An antibody fragment against a MarR family regulator

The surface covered by the binder was a patchwork of helices and loops, drawn from near the beginning, middle and end of a MarR family transcriptional regulator from Bacillus. The binder was an antibody Fv with heavy and light variable domains. All structures and binding outcomes described here were computed, not measured.

Target sequence: MNSYFERVSSNLNHDDLAVLTYLNQNDASIKLKAMSKQEVIEESSKAGMTLSEAAIRKALYRLEALMFIEIVPGSRNHKLMITDFGTSALLSQLERIDS

Starting design: VH: EVQLVESGGGLIQPGGSLRLSCAASGLTISDYEMSWVRQAPGKGLEWVSVILPGGYRIYADSVKGRFTISRDNSKNTLYLQMNSLRAEDTAVYYCAREVGPDQSWGQGTLVTVSS VL: DIQMTQSPSSLSASVGDRVTITCQASQDIDDRLNWYQQKPGKAPKLLIYDATKLQTGVPSRFSGSGSGTDFTFTISSLQPEDIATYYCQQSYKFPSTFGQGTRLEIK

Numbering runs sequentially along each chain, without an antibody numbering scheme. Binder residues are marked heavy or light, and all other numbered residues are the target's. Each round was built on the working design, the best so far, and compared with it.

The first round put leucine in place of heavy Glu33, which hydrogen-bonded to His14, and tyrosine in place of light Arg32, which formed a salt bridge with Asp15. Predicted binding worsened greatly. No reliable arrangement of the complex emerged, perhaps because both polar pairings had been removed at once.

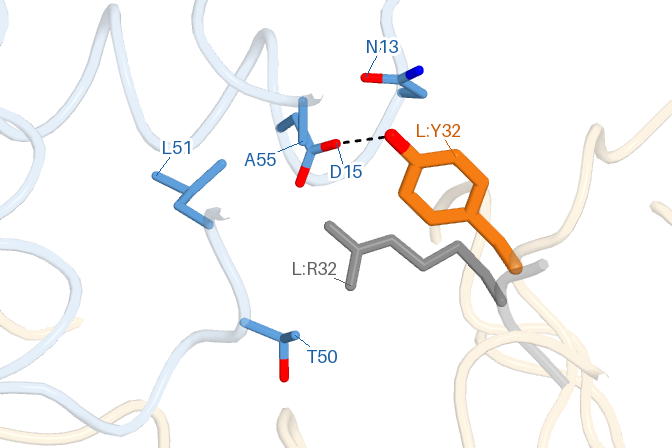
Tyrosine in place of light Arg32 near target Asp15, Thr50 and Leu51, with the old side chain gray, the new one orange and target residues blue. Dashes in these pictures mark polar contacts in a single prediction; the text counts only contacts that most of the models share.

The second round put tyrosine in place of light Ser91, which grazed His14, and valine in place of light Phe94, which rested on His14 and Leu17. There was reason to expect much weaker binding. The binder could not be placed with confidence, though valine plausibly offered too little surface to stand in for a ring.

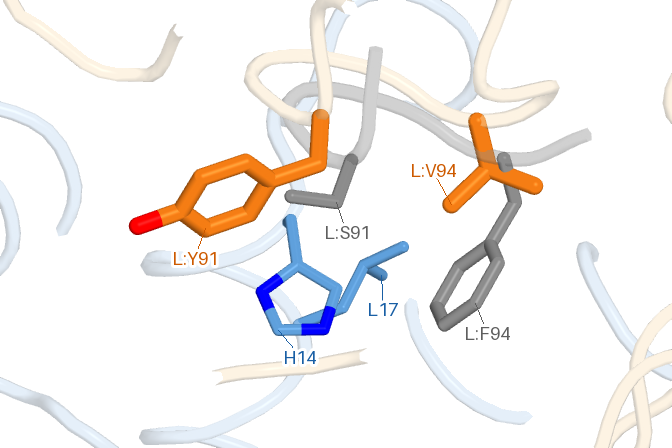
Tyrosine in place of light Ser91 and valine in place of light Phe94, with target His14 and Leu17.

Round three tried tryptophan in place of light Arg32, the partner of Asp15, and proline in place of light Phe94, which lay over His14 and Leu17. These replacements were expected to weaken the complex severely. Its geometry was again uncertain, and the loss of either the charge or the ring could have been responsible.

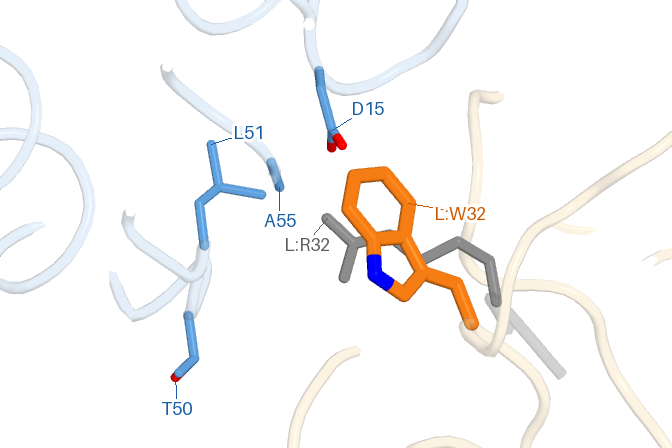
Tryptophan in place of light Arg32, laid onto the earlier design's pose, near target Asp15, Thr50 and Leu51.

Round four put glutamine in place of heavy Tyr32, which lay against Ala47 and Gly48, and tryptophan in place of light Tyr92, which touched and hydrogen-bonded to Asn13. The variant likely ranked above the working design, and both replacements were kept. Glutamine hydrogen-bonded to the Lys46 backbone and still touched Ala47. Tryptophan gave up the bond to Asn13 but packed against it, preserving a main-chain bond with His14, while heavy Leu52 reached Leu94. A flexible amide may have suited the exposed backbone, and a broader ring the surface of Asn13, but their effects were not separated.

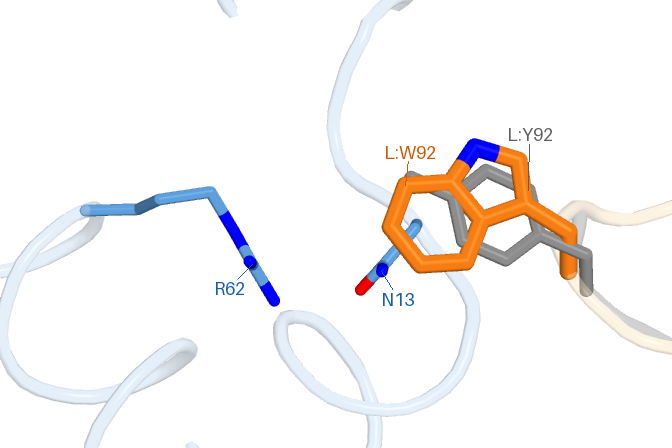
Tryptophan in place of light Tyr92, with target Asn13 and Arg62.

Round five put threonine in place of heavy Pro53, which skimmed Thr21, Tyr22, Gln25 and Ala47, and phenylalanine in place of heavy Tyr56, which sat among Thr21, Leu90, Leu94 and Arg96 and hydrogen-bonded to Asn24. The modelled grip was about as tight as before, and the working design stood. Threonine settled against Tyr22 and Gln25. Phenylalanine lost the hydrogen bond but kept the packing and added Leu91, suggesting that the ring mattered more than its hydroxyl.

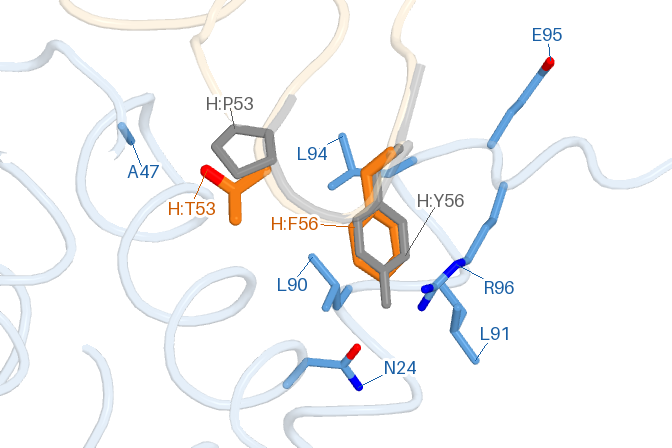
Phenylalanine in place of heavy Tyr56 and threonine in place of heavy Pro53, near target Asn24, Ala47, Leu90 and Leu94.

Round six repeated those two replacements and added arginine in place of heavy Ile58, which touched Leu94. So edited, the binder was predicted to bind more strongly, and all three were carried forward. Comparison with round five pointed to the arginine, at least in this company. Its long side chain could still lie against Leu94 while reaching the Gln93 backbone to form a hydrogen bond.

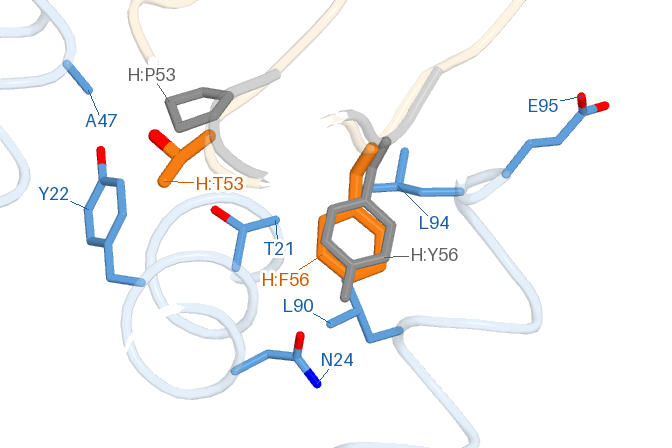
Phenylalanine in place of heavy Tyr56 and threonine in place of heavy Pro53, near target Thr21, Tyr22, Asn24 and Leu94.

Round seven put asparagine in place of heavy Asp31, at the fringe of Gln25 and Ala47, and leucine in place of light Arg32, which paired with Asp15. Computed binding worsened sharply. Asparagine packed against Ala47, but leucine found no lasting partner, and heavy Glu33 lost a main-chain bond with Ala47. New contacts with Thr50 and Ser10 apparently could not make up for the missing salt bridge.

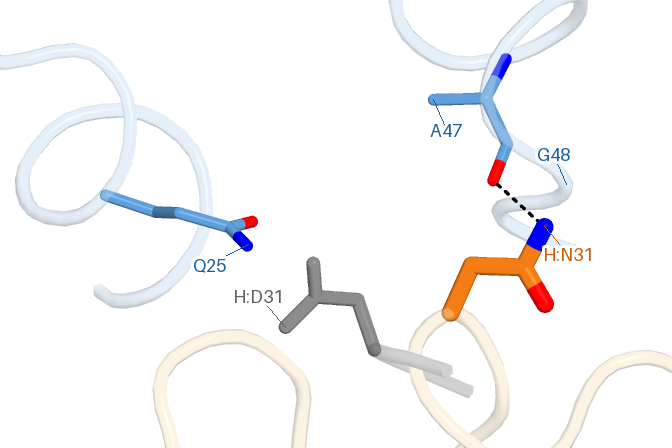
Asparagine in place of heavy Asp31, with target Gln25, Ala47 and Gly48.

Round eight tried glutamate in place of heavy Asp31, still only brushing Gln25 and Ala47, and leucine in place of heavy Arg57, which touched Ile97 and shared a main-chain bond with Glu95. There was reason to expect neither stronger nor weaker binding, and neither was adopted. Glutamate stayed peripheral. Leucine packed against Glu95 and Ile97 and retained the bond, which presumably needed no particular side chain.

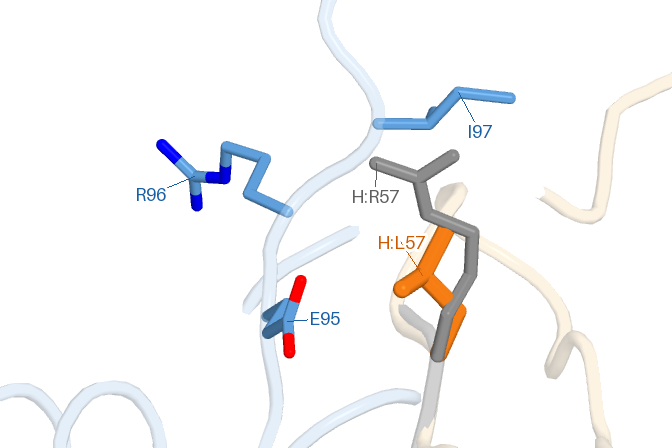
Leucine in place of heavy Arg57, with target Glu95, Arg96 and Ile97.

Round nine put valine in place of heavy Phe56, nestled among Thr21, Asn24, Leu90, Leu94 and Arg96, and serine in place of heavy Val99, which touched Met49. The pair was expected to weaken the complex. Serine still met Met49, but the new valine reached only Gln93 and Leu94. The binder shifted, and heavy Arg57 lost its bond with Glu95. Valine was probably too small for the space the ring had filled.

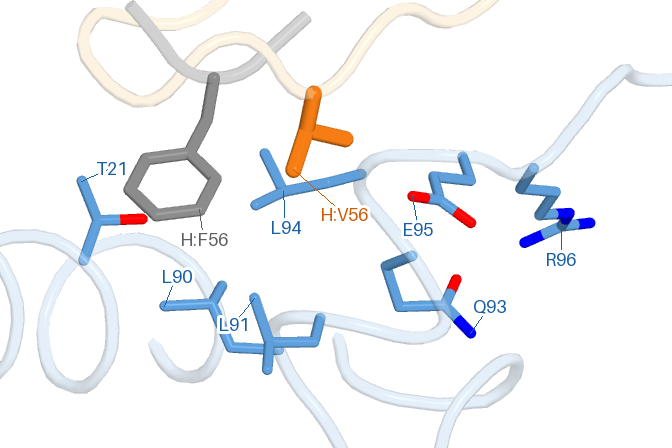
Valine in place of heavy Phe56, near target Thr21, Leu90, Gln93 and Leu94.

Round ten put asparagine in place of heavy Ser30, which had no stable contact, and leucine in place of heavy Phe56, the ring between Thr21 and Leu94. This variant likely ranked below the working design. Asparagine found no partner. Leucine touched Leu90, Leu91, Leu94 and Arg96 but missed Thr21 and Asn24, and neighbouring contacts with Tyr22, Gln25 and Gln93 lapsed. Hydrophobicity alone seemed insufficient without a ring to span both helices.

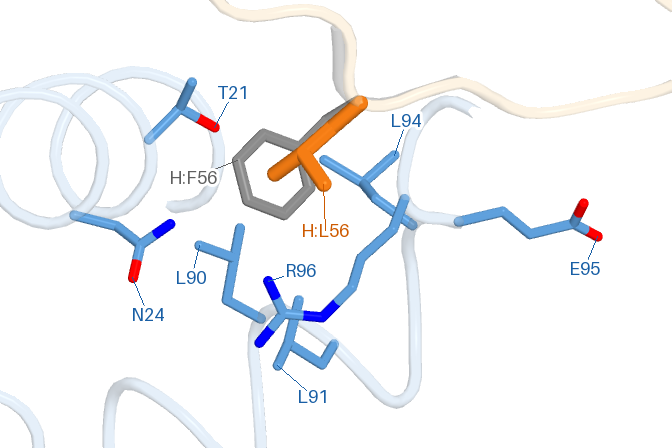
Leucine in place of heavy Phe56, near target Thr21, Asn24, Leu90 and Leu94.

Round eleven put glycine in place of heavy Arg97, which grazed Gly48, and valine in place of light Arg32, the counter-charge to Asp15. The predicted grip was far looser. Neither new residue engaged the target, and heavy-chain contacts with Gln25, Ala47 and Met49 were lost. Every variant lacking light Arg32 had fared very poorly, which implicated the salt bridge, although each had carried a second replacement.

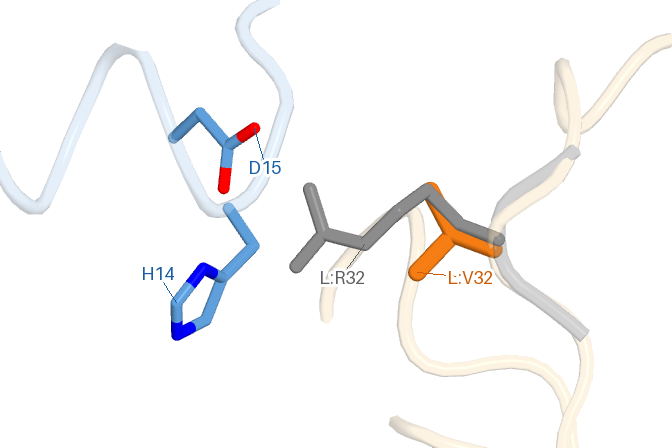
Valine in place of light Arg32, with target His14 and Asp15.

Round twelve tried histidine in place of light Ser91, at the edge of His14, and tryptophan in place of light Phe94, which by then touched His14, Leu17 and Leu94. With these, the binder was predicted to bind about as strongly, and the working design was unchanged. Histidine stayed marginal, while tryptophan kept the same partners as phenylalanine, so either aromatic ring appeared to serve. Heavy Arg58 lost its bond to Gln93, with no evident cost.

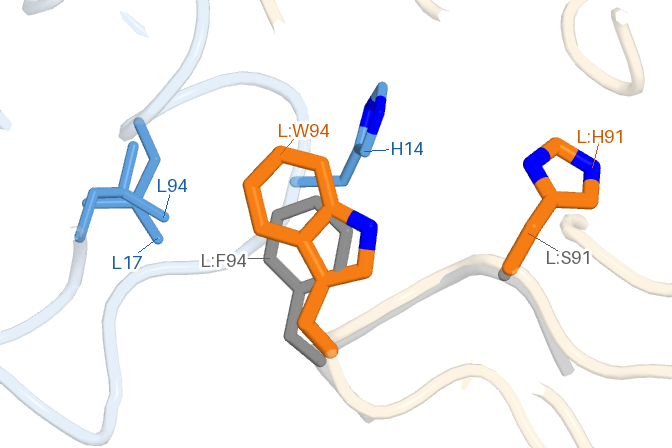
Histidine in place of light Ser91 and tryptophan in place of light Phe94, with target His14, Leu17 and Leu94.

Round thirteen put lysine in place of heavy Arg57, glycine in place of heavy Arg58 and isoleucine in place of heavy Tyr59. The old residues had lain along Gln93, Leu94, Glu95 and Ile97. Modelled binding worsened. Lysine preserved the main-chain bond with Glu95, but glycine lost the bond to Gln93 and scarcely reached Leu94, and isoleucine only brushed Glu95. Thinner coverage of this segment was the likely cause.

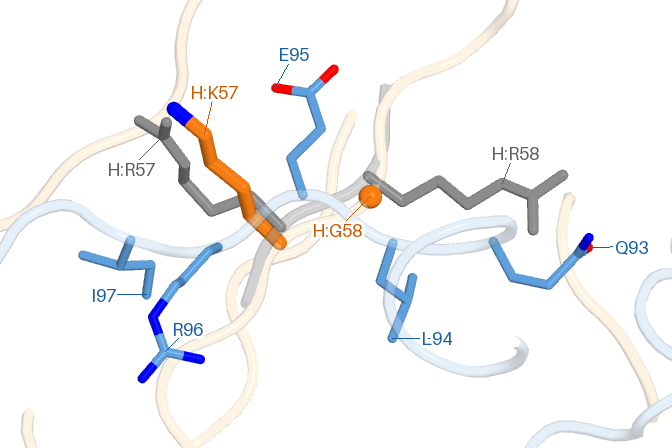
Lysine in place of heavy Arg57 and glycine in place of heavy Arg58, along target Gln93 to Ile97.

Round fourteen put asparagine in place of heavy Ile29, which made no lasting contact, and phenylalanine in place of heavy Leu52, which touched Leu94. There was reason to expect stronger binding, and both joined the working design. Asparagine lay against Lys46 and hydrogen-bonded to its backbone. Phenylalanine extended across His14, Ala18 and Thr21 as well as Leu94, apparently filling space that leucine had left open. Either could have contributed, and the gain came even though heavy Arg58 lost its bond to Gln93.

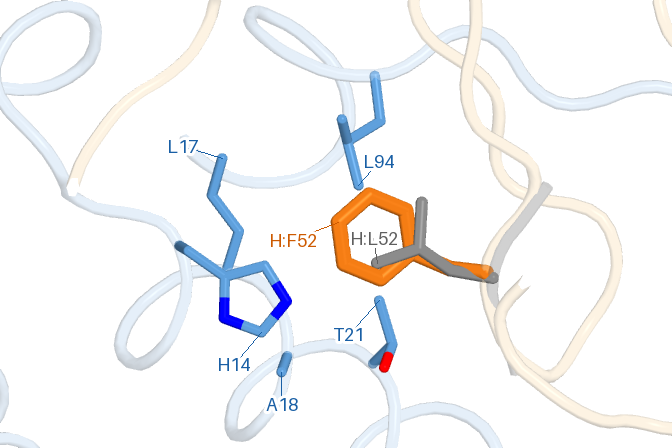
Phenylalanine in place of heavy Leu52, among target His14, Ala18, Thr21 and Leu94.

Round fifteen restored tyrosine in place of both heavy Gln32, then against Ala47 and Gly48, and light Trp92, against Asn13 and His14. The reversal was expected to weaken the complex, in agreement with round four. The tyrosines kept those contacts and even recovered the hydrogen bond to Asn13, so the local contacts did not explain the result. Elsewhere, packing of heavy Asn29 on Lys46 and heavy Val99 on His14 disappeared.

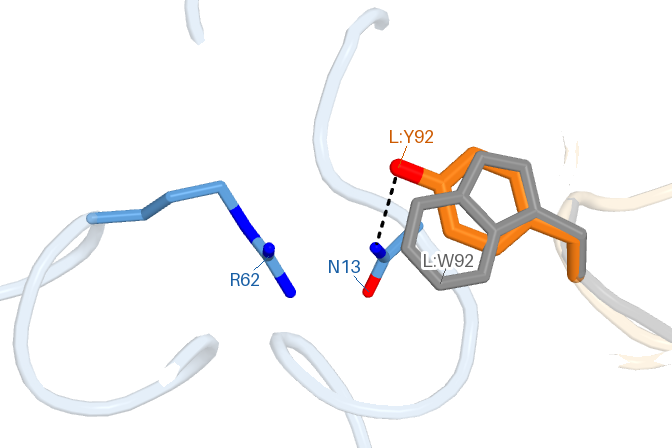
Tyrosine in place of light Trp92, with target Asn13 and Arg62.

Round sixteen put valine in place of heavy Gly55, which skirted Glu95, Arg96 and Ile97, and phenylalanine in place of light Trp92, beside Asn13 and His14. The variant likely ranked far below the working design. Phenylalanine kept the tryptophan's contacts, but valine pressed against Leu94 and the binder moved, shedding heavy-chain packing with His14, Ala47 and Met49. There may have been no room for a branched side chain at the glycine position.

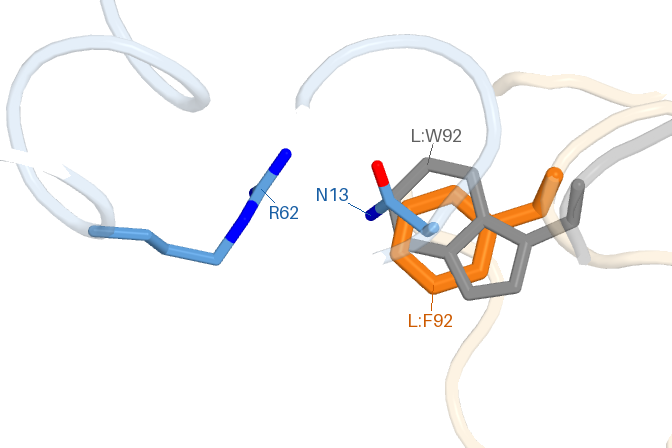
Phenylalanine in place of light Trp92, with target Asn13 and Arg62.

Round seventeen tried threonine in place of heavy Gln32, which touched Ala47 and Gly48, and tryptophan in place of heavy Arg57, which adjoined Glu95 and Ile97. The computed grip was looser than before. Tryptophan added a hydrogen bond to Glu95 and packing with Glu95 and Arg96, but threonine reached only Ala47, and heavy Asn29 no longer packed against Lys46. The losses around that loop may have outweighed the gains.

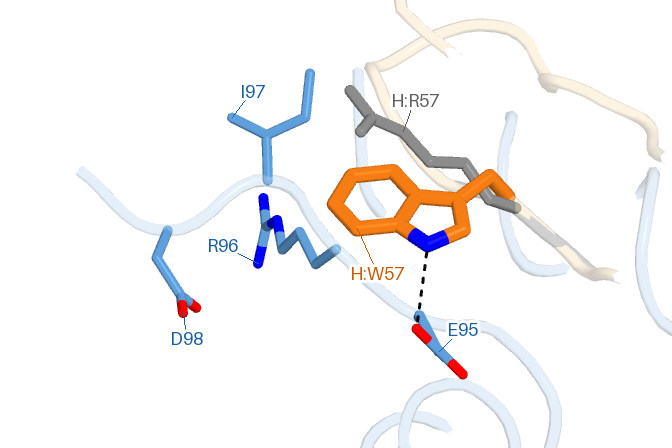
Tryptophan in place of heavy Arg57, along target Glu95 to Asp98.

Round eighteen put glycine in place of heavy Glu33, which hydrogen-bonded to His14, touched Met49 and shared a main-chain bond with Ala47, and phenylalanine in place of light Asp30, which formed a salt bridge with Lys58. So altered, the binder was predicted to bind far less strongly. No dependable model of the complex resulted, possibly because both acidic side chains had helped to position the binder.

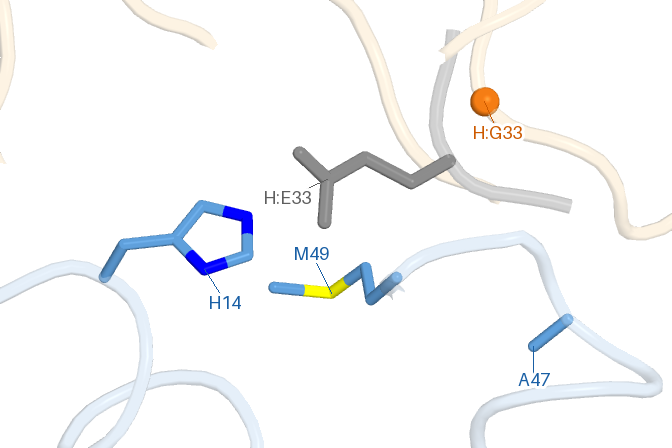
Glycine in place of heavy Glu33, with target His14, Ala47 and Met49.

The best design overall came from round fourteen. It carried heavy Asn29, Gln32, Phe52, Thr53, Phe56 and Arg58, together with light Trp92. It was predicted to bind far better than the starting design, with a confidently modelled interface.

Final design: VH: EVQLVESGGGLIQPGGSLRLSCAASGLTNSDQEMSWVRQAPGKGLEWVSVIFTGGFRRYADSVKGRFTISRDNSKNTLYLQMNSLRAEDTAVYYCAREVGPDQSWGQGTLVTVSS VL: DIQMTQSPSSLSASVGDRVTITCQASQDIDDRLNWYQQKPGKAPKLLIYDATKLQTGVPSRFSGSGSGTDFTFTISSLQPEDIATYYCQQSWKFPSTFGQGTRLEIK

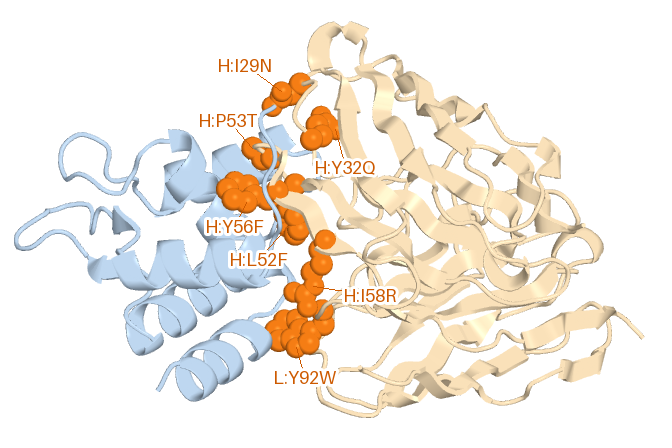
The whole final complex, with the target pale blue, the binder pale orange and the side chains that differ from the start as orange spheres.

The predictions favored charged anchors around an aromatic centre, although most positions were changed only alongside others. The anchors were light Arg32 opposite Asp15, heavy Glu33 at His14 and, on thinner evidence, light Asp30 opposite Lys58. Rings were favored at heavy 52 and 56, between Thr21 and Leu94, and at light 94, over His14 and Leu17. Tryptophan at light 92 beside Asn13 was preferred together with glutamine at heavy 32, which joined asparagine at heavy 29 along the stretch from Lys46 to Gly48. Arginine suited heavy 58 against Leu94, while heavy 57 held Glu95 through its main chain whichever side chain it bore. The predictions argued against removing the anchoring charges, shrinking the rings at heavy 56 or light 94, trimming heavy 58 and 59, or adding bulk at heavy Gly55.